Q: The target is excinuclease ABC subunit C from Cyanophyceae, possibly a single domain of it: MQLEEEAQTILNRLSLMPFDECYPLSREFRNMPAVGGLYAVRHRAEGILYIGLAVSLRRRFRDNGHKAFFWAFLDCYSPFDIRIAVELLTIQSFREGDRLETLMIRSAQPRYNVRKKREE

The starting minibinder is: SEIKRRLRKILKDLPGKVQRKILNKVKDGDSDGDVTQKVLKIIFDYLLKDKKKSEKETWSILNKYFWDLYEMFIELQ

In silico complex, binder last:
Amino acid sequence: MQLEEEAQTILNRLSLMPFDECYPLSREFRNMPAVGGLYAVRHRAEGILYIGLAVSLRRRFRDNGHKAFFWAFLDCYSPFDIRIAVELLTIQSFREGDRLETLMIRSAQPRYNVRKKREE
Amino acid sequence: SEIKRRLRKILKDLPGKVQRKILNKVKDGDSDGDVTQKVLKIIFDYLLKDKKKSEKETWSILNKYFWDLYEMFIELQ
């Protein structure tokens, strides 16, 4: 499978995961896996707001918060309408994680990835 | 109202003028998203304009207020 096809397959899984199966917000994110993966910050109605890659999914959301949450709250989204869909990566797949992330962001054009790019 | 009473405790370390601005802006019947946006926007503007905090420091401070608000909403459900 070419990398573009793998990225689209992962993007489809993140986009189509039932919202109630995504991880809800919590202060410590103890239910998040402490492993590497791709993730999508999802809104119940608007879909994917942000796509990212983390070495530890739990640490990514626990330690200092996440800019996408603050942008979502400034856009008046309810915190109960924000969840996180994740795709765990094997060690082998994680080696291609940055390229997978780039392809997924290019395809989906999530609102808050554009905002993050301008701030960097 | 009960929301405003809880907000006063959450906001206690902010200047009185900032607290009053928030409490005047929040209305009975506001959704949890609207309350969250109003509180965080006013604090955000204060930290950037009046305290001249960096954007990174501002987000760290807002994160604390967000979780206090979130826990308040859970308790009120």

A: All structures and outcomes here are computed predictions rather than measurements.

Q: The first design is N63M, in binder helix 4, where N63 only grazes target N64 and G65. Is it predicted to be a poorer binder than the start?

A: No, a better one, and it becomes the baseline. M63 rests against target G65, probably because the longer, nonpolar side chain fills space that asparagine leaves open.

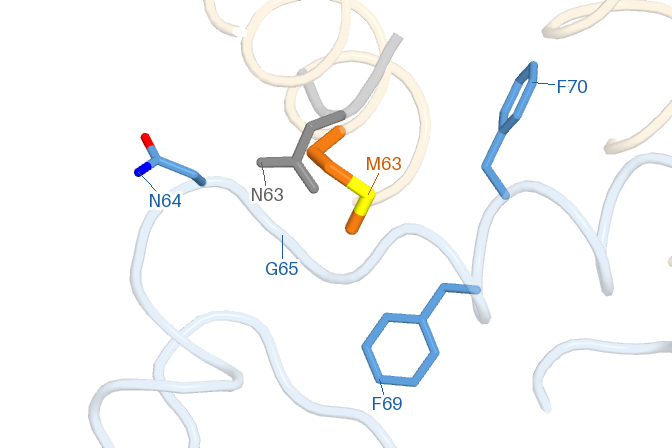
N63M near target N64, G65, F69 and F70, with the old side chain gray, the new one orange and target residues blue. Here and below, any dashes link polar atoms that lie close in one sampled model; the discussion ignores those that don't recur across predictions.

Q: In helix 3, binder G33 lightly brushes target F73, C76, Y77 and S78, while binder F44 leans on target F70. How would you describe the impact of G33Q with F44I?

A: Strongly negative, most likely. No reliable bound arrangement emerges. Glutamine may crowd the target, but the two effects cannot be separated.

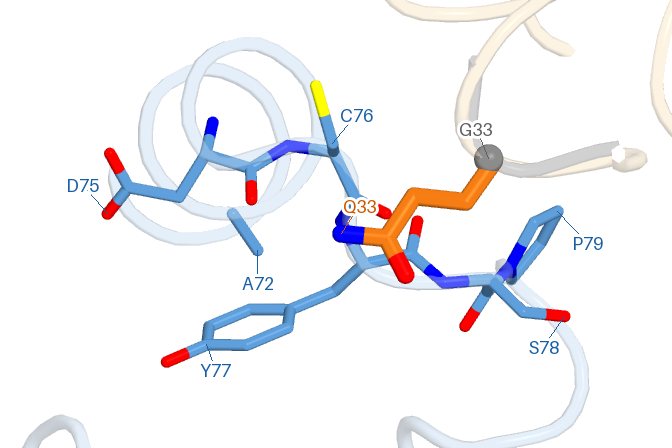
G33Q, overlaid on the earlier pose, near target C76, Y77 and S78.

Q: Binder D34 hardly reaches target C76, whereas binder W67 lies across the target loop at L25, S26, R27 and F29. What would you anticipate from D34I with W67N?

A: A steep decline in predicted binding, with no dependable placement on the target. Losing the broad tryptophan ring is the likelier cause, though this pair does not isolate it.

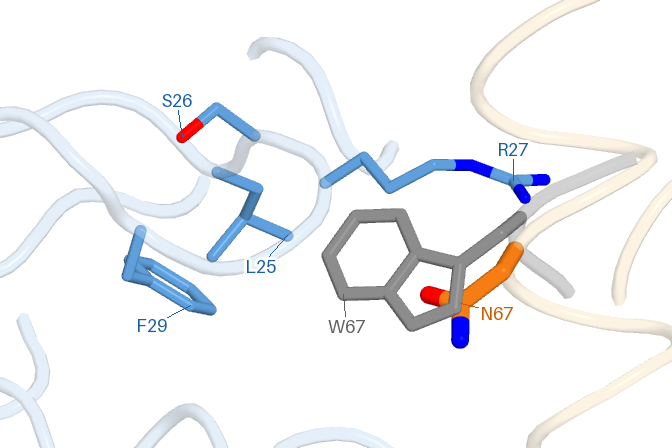
W67N beside target L25, S26, R27 and F29.

Q: Does G33Y alone, at the glycine skimming target F73 and C76 through S78, make the modelled binder stickier?

A: No, far less sticky in the prediction. Y33 touches target S78 and hydrogen bonds to target D81, but binder D32, T36 and Q37 lose interactions with target S78, F73 and L74, respectively. The bulky ring probably displaces helix 3.

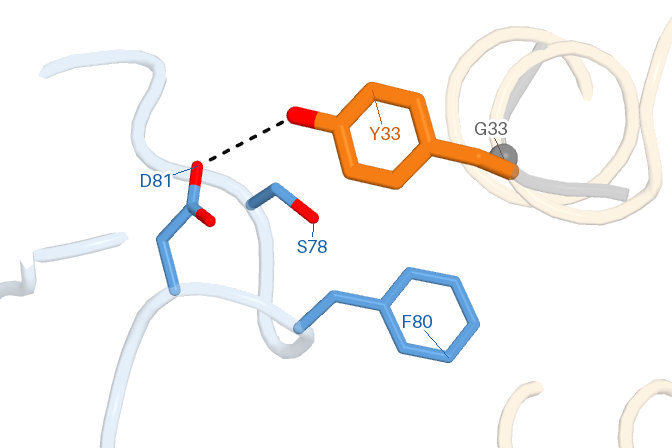
G33Y near target S78, F80 and D81, with the old binder overlaid on the new pose.

Q: In the baseline, binder E55 forms a salt bridge with target K67, and binder F66 nestles among target L25, F73 and P79. Is E55I with F66Y expected to bind worse?

A: Yes, much worse, and no convincing complex is predicted. The added hydroxyl may suit that nonpolar patch poorly, or the missing charge may matter.

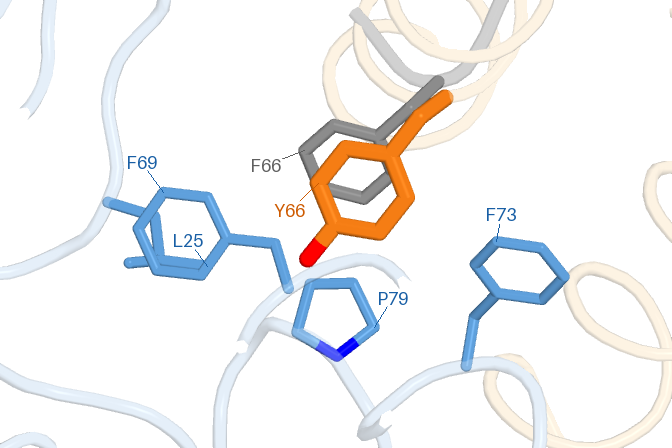
F66Y among target L25, F69, F73 and P79.

Q: W67E replaces just the tryptophan covering target L25, S26, R27 and F29. Is that favourable or unfavourable?

A: Highly unfavourable for predicted binding, leaving the binder's position uncertain. Glutamate could in principle pair with target R27, but charge apparently cannot replace the ring's broad surface.

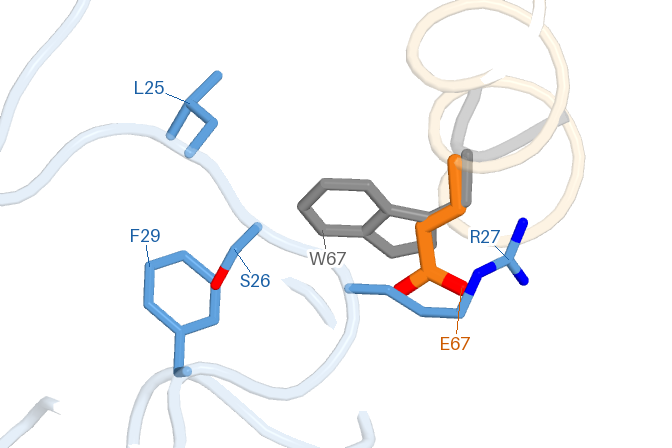
W67E facing target L25, S26, R27 and F29.

Q: F66T changes the ring against target L25, F73 and P79, and Q77R changes the binder's last residue, which meets target F80. Is this design a poorer binder in the predictions?

A: Yes, it is predicted to be far poorer. R77 still meets target F80, but T66 keeps only target F73, and binder Q37 and K41 come away from target F73 and L74, respectively. The lost ring is a plausible cause, though arginine could contribute.

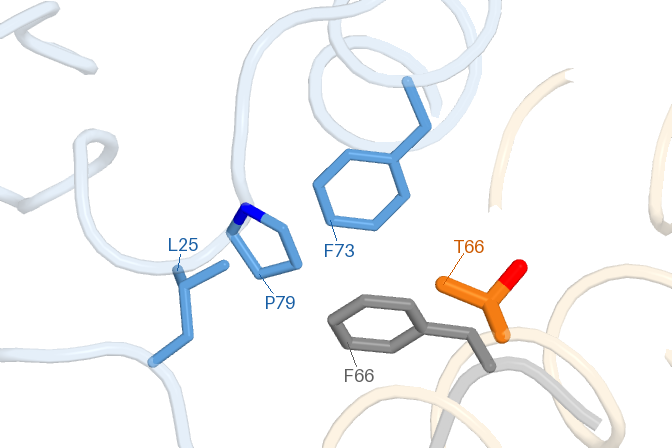
F66T with target L25, F73 and P79.

Q: Binder M63 sits on target G65, and binder W67 on target L25, S26, R27 and F29. What is the impact of M63L with W67Y?

A: Very negative, most likely. L63 retains target G65, while Y67 holds target R27 and F29 and trades L25 and S26 for F69. Binder D32, Q37 and K41 also lose contacts. Tyrosine may cover the loop too sparsely, or branched leucine may alter the fit.

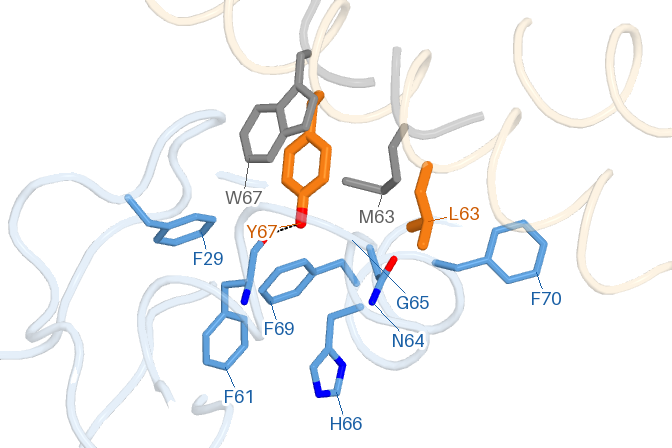
W67Y and M63L near target F29, N64, G65, F69 and F70.

Q: Binder E71, in helix 4, makes a salt bridge with target R27. What outcome would you anticipate for E71P?

A: A large decline in predicted binding, with no trustworthy pose. Proline removes the charge and tends to disrupt helices, so the damage may extend beyond the salt bridge.

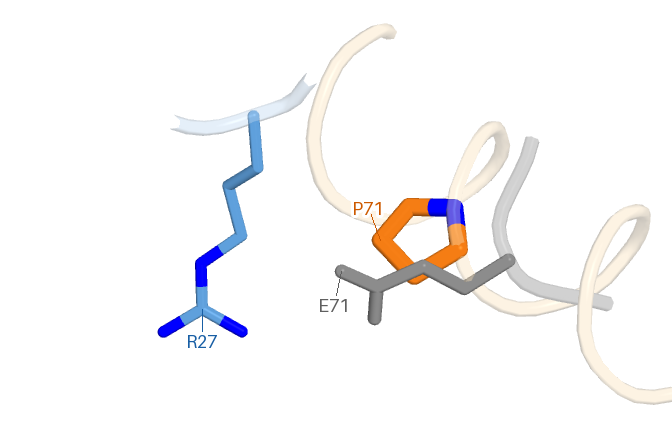
E71P opposite target R27.

Q: Binder K56 scarcely meets target N64. Binder Y70 contacts target L25, P79 and F80 and hydrogen bonds to the L25 backbone. Is K56D with Y70F predicted to make the binder stickier?

A: Yes, it is modelled as stickier, and both substitutions join N63M in the baseline. D56 has no consistent partner here, while binder F70 keeps the packing without the hydrogen bond. The hydroxyl seems dispensable on this nonpolar patch, but either substitution could supply the gain.

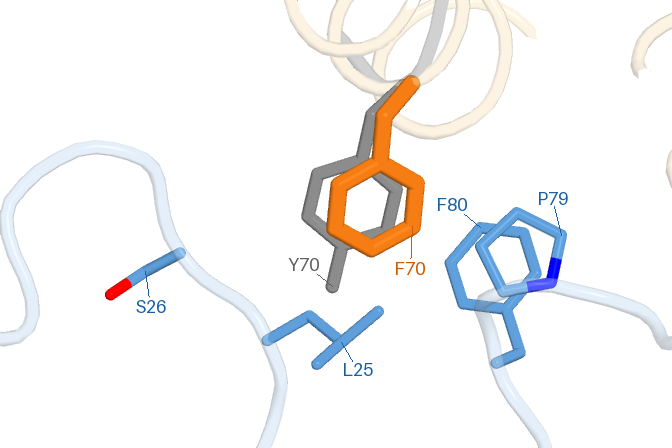
Y70F against target L25, S26, P79 and F80.

Q: D34E lengthens the binder aspartate that just reaches target C76. Is its predicted binding worse than the baseline's?

A: No, the predictions are comparable, so D34 stays. E34 remains marginal to the interface, which may explain the tolerance. Binder Q37 gains a hydrogen bond to the target L74 backbone, while binder F73 leaves target P79.

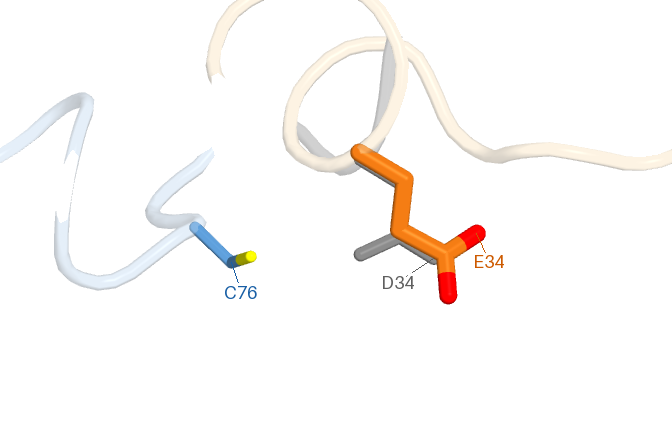
D34E near target C76.

Q: Is F66V, shrinking the binder residue amid target L25, F73 and P79, favourable or unfavourable?

A: Unfavourable for predicted binding. V66 reaches only target F73, and binder F73 loses target P79, although binder L40 and W67 pick up target F70 and F69, respectively. Valine is nonpolar but probably too short to span this patch.

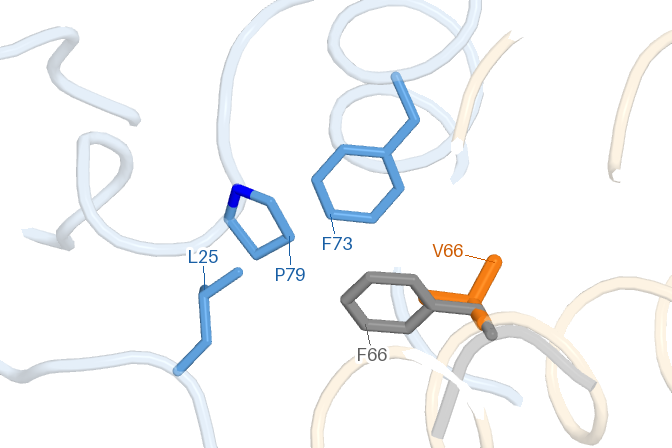
F66V among target L25, F73 and P79.

Q: Binder L40, in helix 3, rests on target F73. Is L40Y expected to give a poorer binder?

A: Yes, the prediction is poorer. Y40 touches both target F70 and F73, but binder W59 loses target H66 and binder F73 loses target P79. The larger ring may gain local contact at the expense of the wider fit.

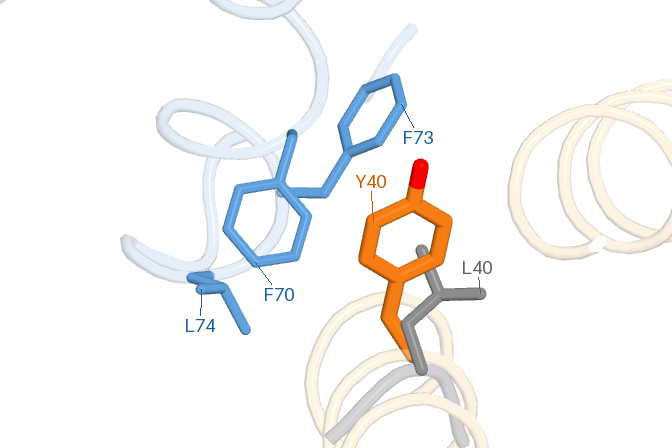
L40Y beside target F70, F73 and L74.

Q: Binder L62 contacts target F70, and binder E71 pairs with target R27. How would you describe the impact of L62F with E71R?

A: Severely negative, most likely. F62 still contacts target F70, but R71 puts positive charge beside target R27, which also loses its salt bridge to binder D68. Binder D32 and S60 lose interactions with target F80 and N64, respectively. Repulsion is a likely cause, possibly alongside crowding from F62.

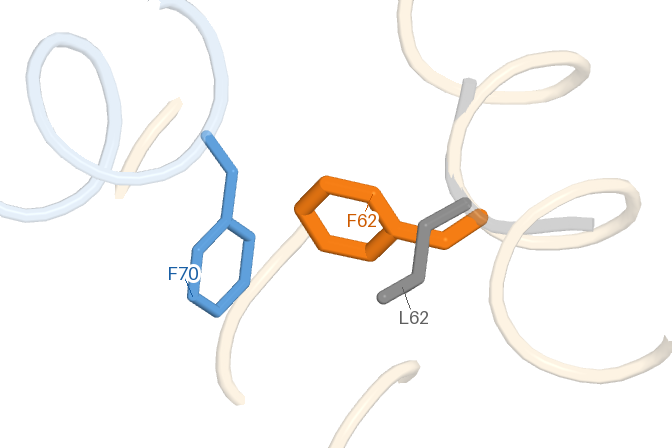
L62F next to target F70.

Q: What would you anticipate from L62V, shortening that same leucine against target F70?

A: An improvement in predicted binding, so V62 enters the baseline. It still touches target F70, and the contacts do not explain the gain. A smaller side chain may let the helices settle together more easily.

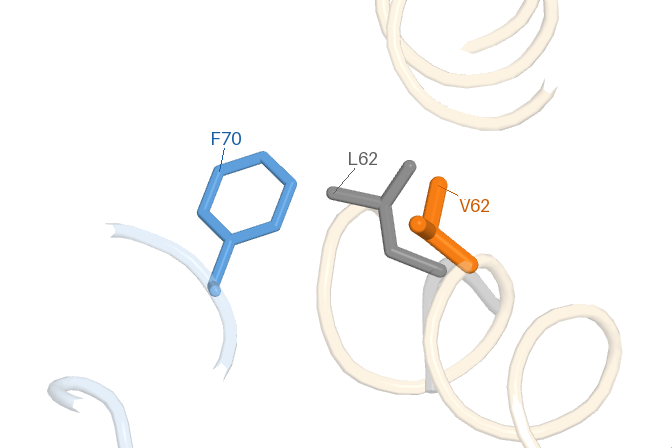
L62V next to target F70.

Q: G33A adds a methyl group where the binder skims target F73 and C76 through S78. It comes with T58A, at a helix 4 position lacking stable target contact. Is the modelled binder stickier?

A: Yes, it is predicted to be stickier, and both are carried forward. A33 fits against target C76 and S78, while A58 stays unengaged. Binder Q37 exchanges contact with target F73 for a hydrogen bond to the target L74 backbone, and binder K64 meets target N64. The methyl plausibly fills a small gap, though A58 could help by stabilizing its helix.

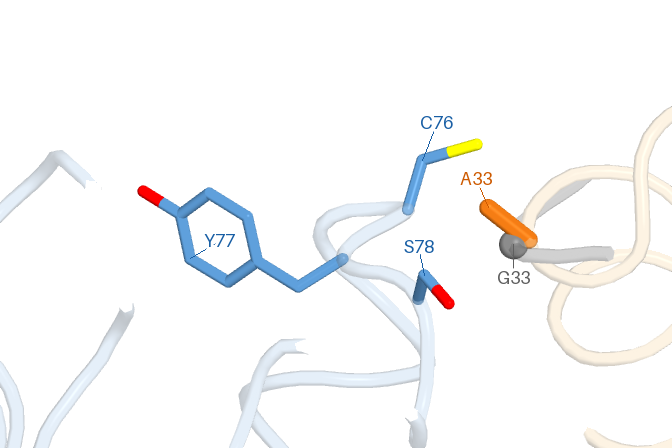
G33A beside target C76, Y77 and S78.

Q: Binder D34 grazes target C76, and binder S60 hydrogen bonds to target N64. Is D34F with S60L predicted to bind worse than the baseline?

A: No, predicted binding is comparable, and neither is kept. F34 hardly engages target C76, L60 leans on target N64, and binder F66 loses target L25. The new packing may offset the missing hydrogen bond.

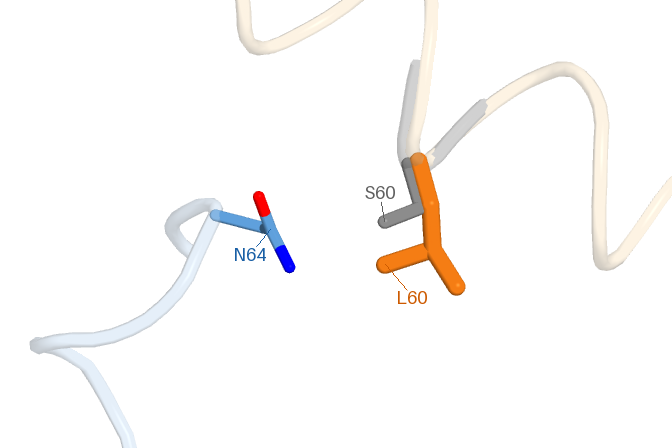
S60L facing target N64.

Q: Is D34I alone, at that glancing contact with target C76, favourable or unfavourable?

A: Neither; the prediction looks neutral, and the baseline stands. I34 is just as peripheral. Although the baseline has changed since, this points to W67N as the cause of the earlier decline with D34I.

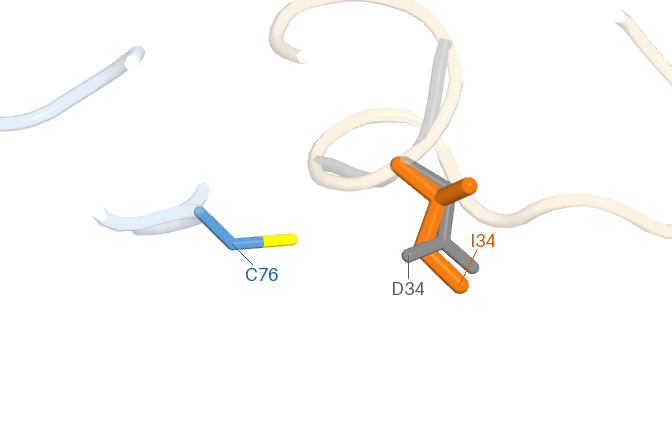
D34I near target C76.

Q: F44W enlarges the binder ring lying on target F70. Is it a poorer binder in the predictions?

A: No, it is predicted to be equivalent, so F44 remains. W44 keeps target F70. Binder W59 gains target N64 as binder K64 loses it, and binder F66 loses target L25. Either aromatic ring seems to serve here.

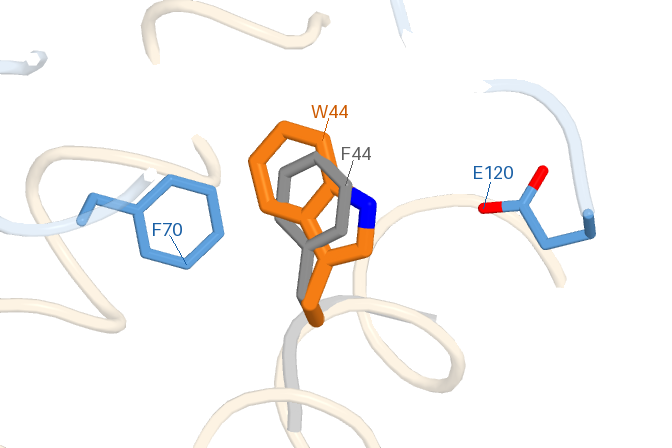
F44W with target F70 and E120.

Q: Which design is best overall?

A: The one combining G33A, K56D, T58A, L62V, N63M and Y70F, which is predicted to bind far better than the start, with a confidently modelled interface: SEIKRRLRKILKDLPGKVQRKILNKVKDGDSDADVTQKVLKIIFDYLLKDKKKSEDEAWSIVMKYFWDLFEMFIELQ

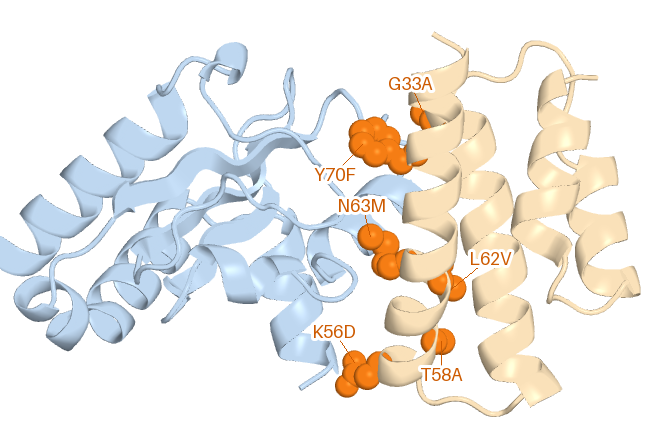
The whole final complex, with the target pale blue, the binder pale orange and side chains that differ from the start as orange spheres.

Q: What does this target want from a binder?

A: The predictions favour a closely fitted nonpolar face. Binder W67 covers the target loop around R27, and binder F66 spans target L25, F73 and P79. In the best design, flexible binder M63 reaches target N64, F69, F70 and F73. Binder F44, W59 and a compact V62 surround target F70, binder L40 meets target F73, and binder F70, F73 and I74 gather around target F80.

Around that face, they favour a small residue such as alanine at binder position 33, along with acidic partners: binder D68 and E71 for target R27, binder D56 for target K67, and binder D32 for target S78. Binder position 34 tolerates varied side chains.

In the binder, they argue against replacing W67 or F66, adding a bulky ring at 33 or 40, and putting proline or, probably, positive charge at 71.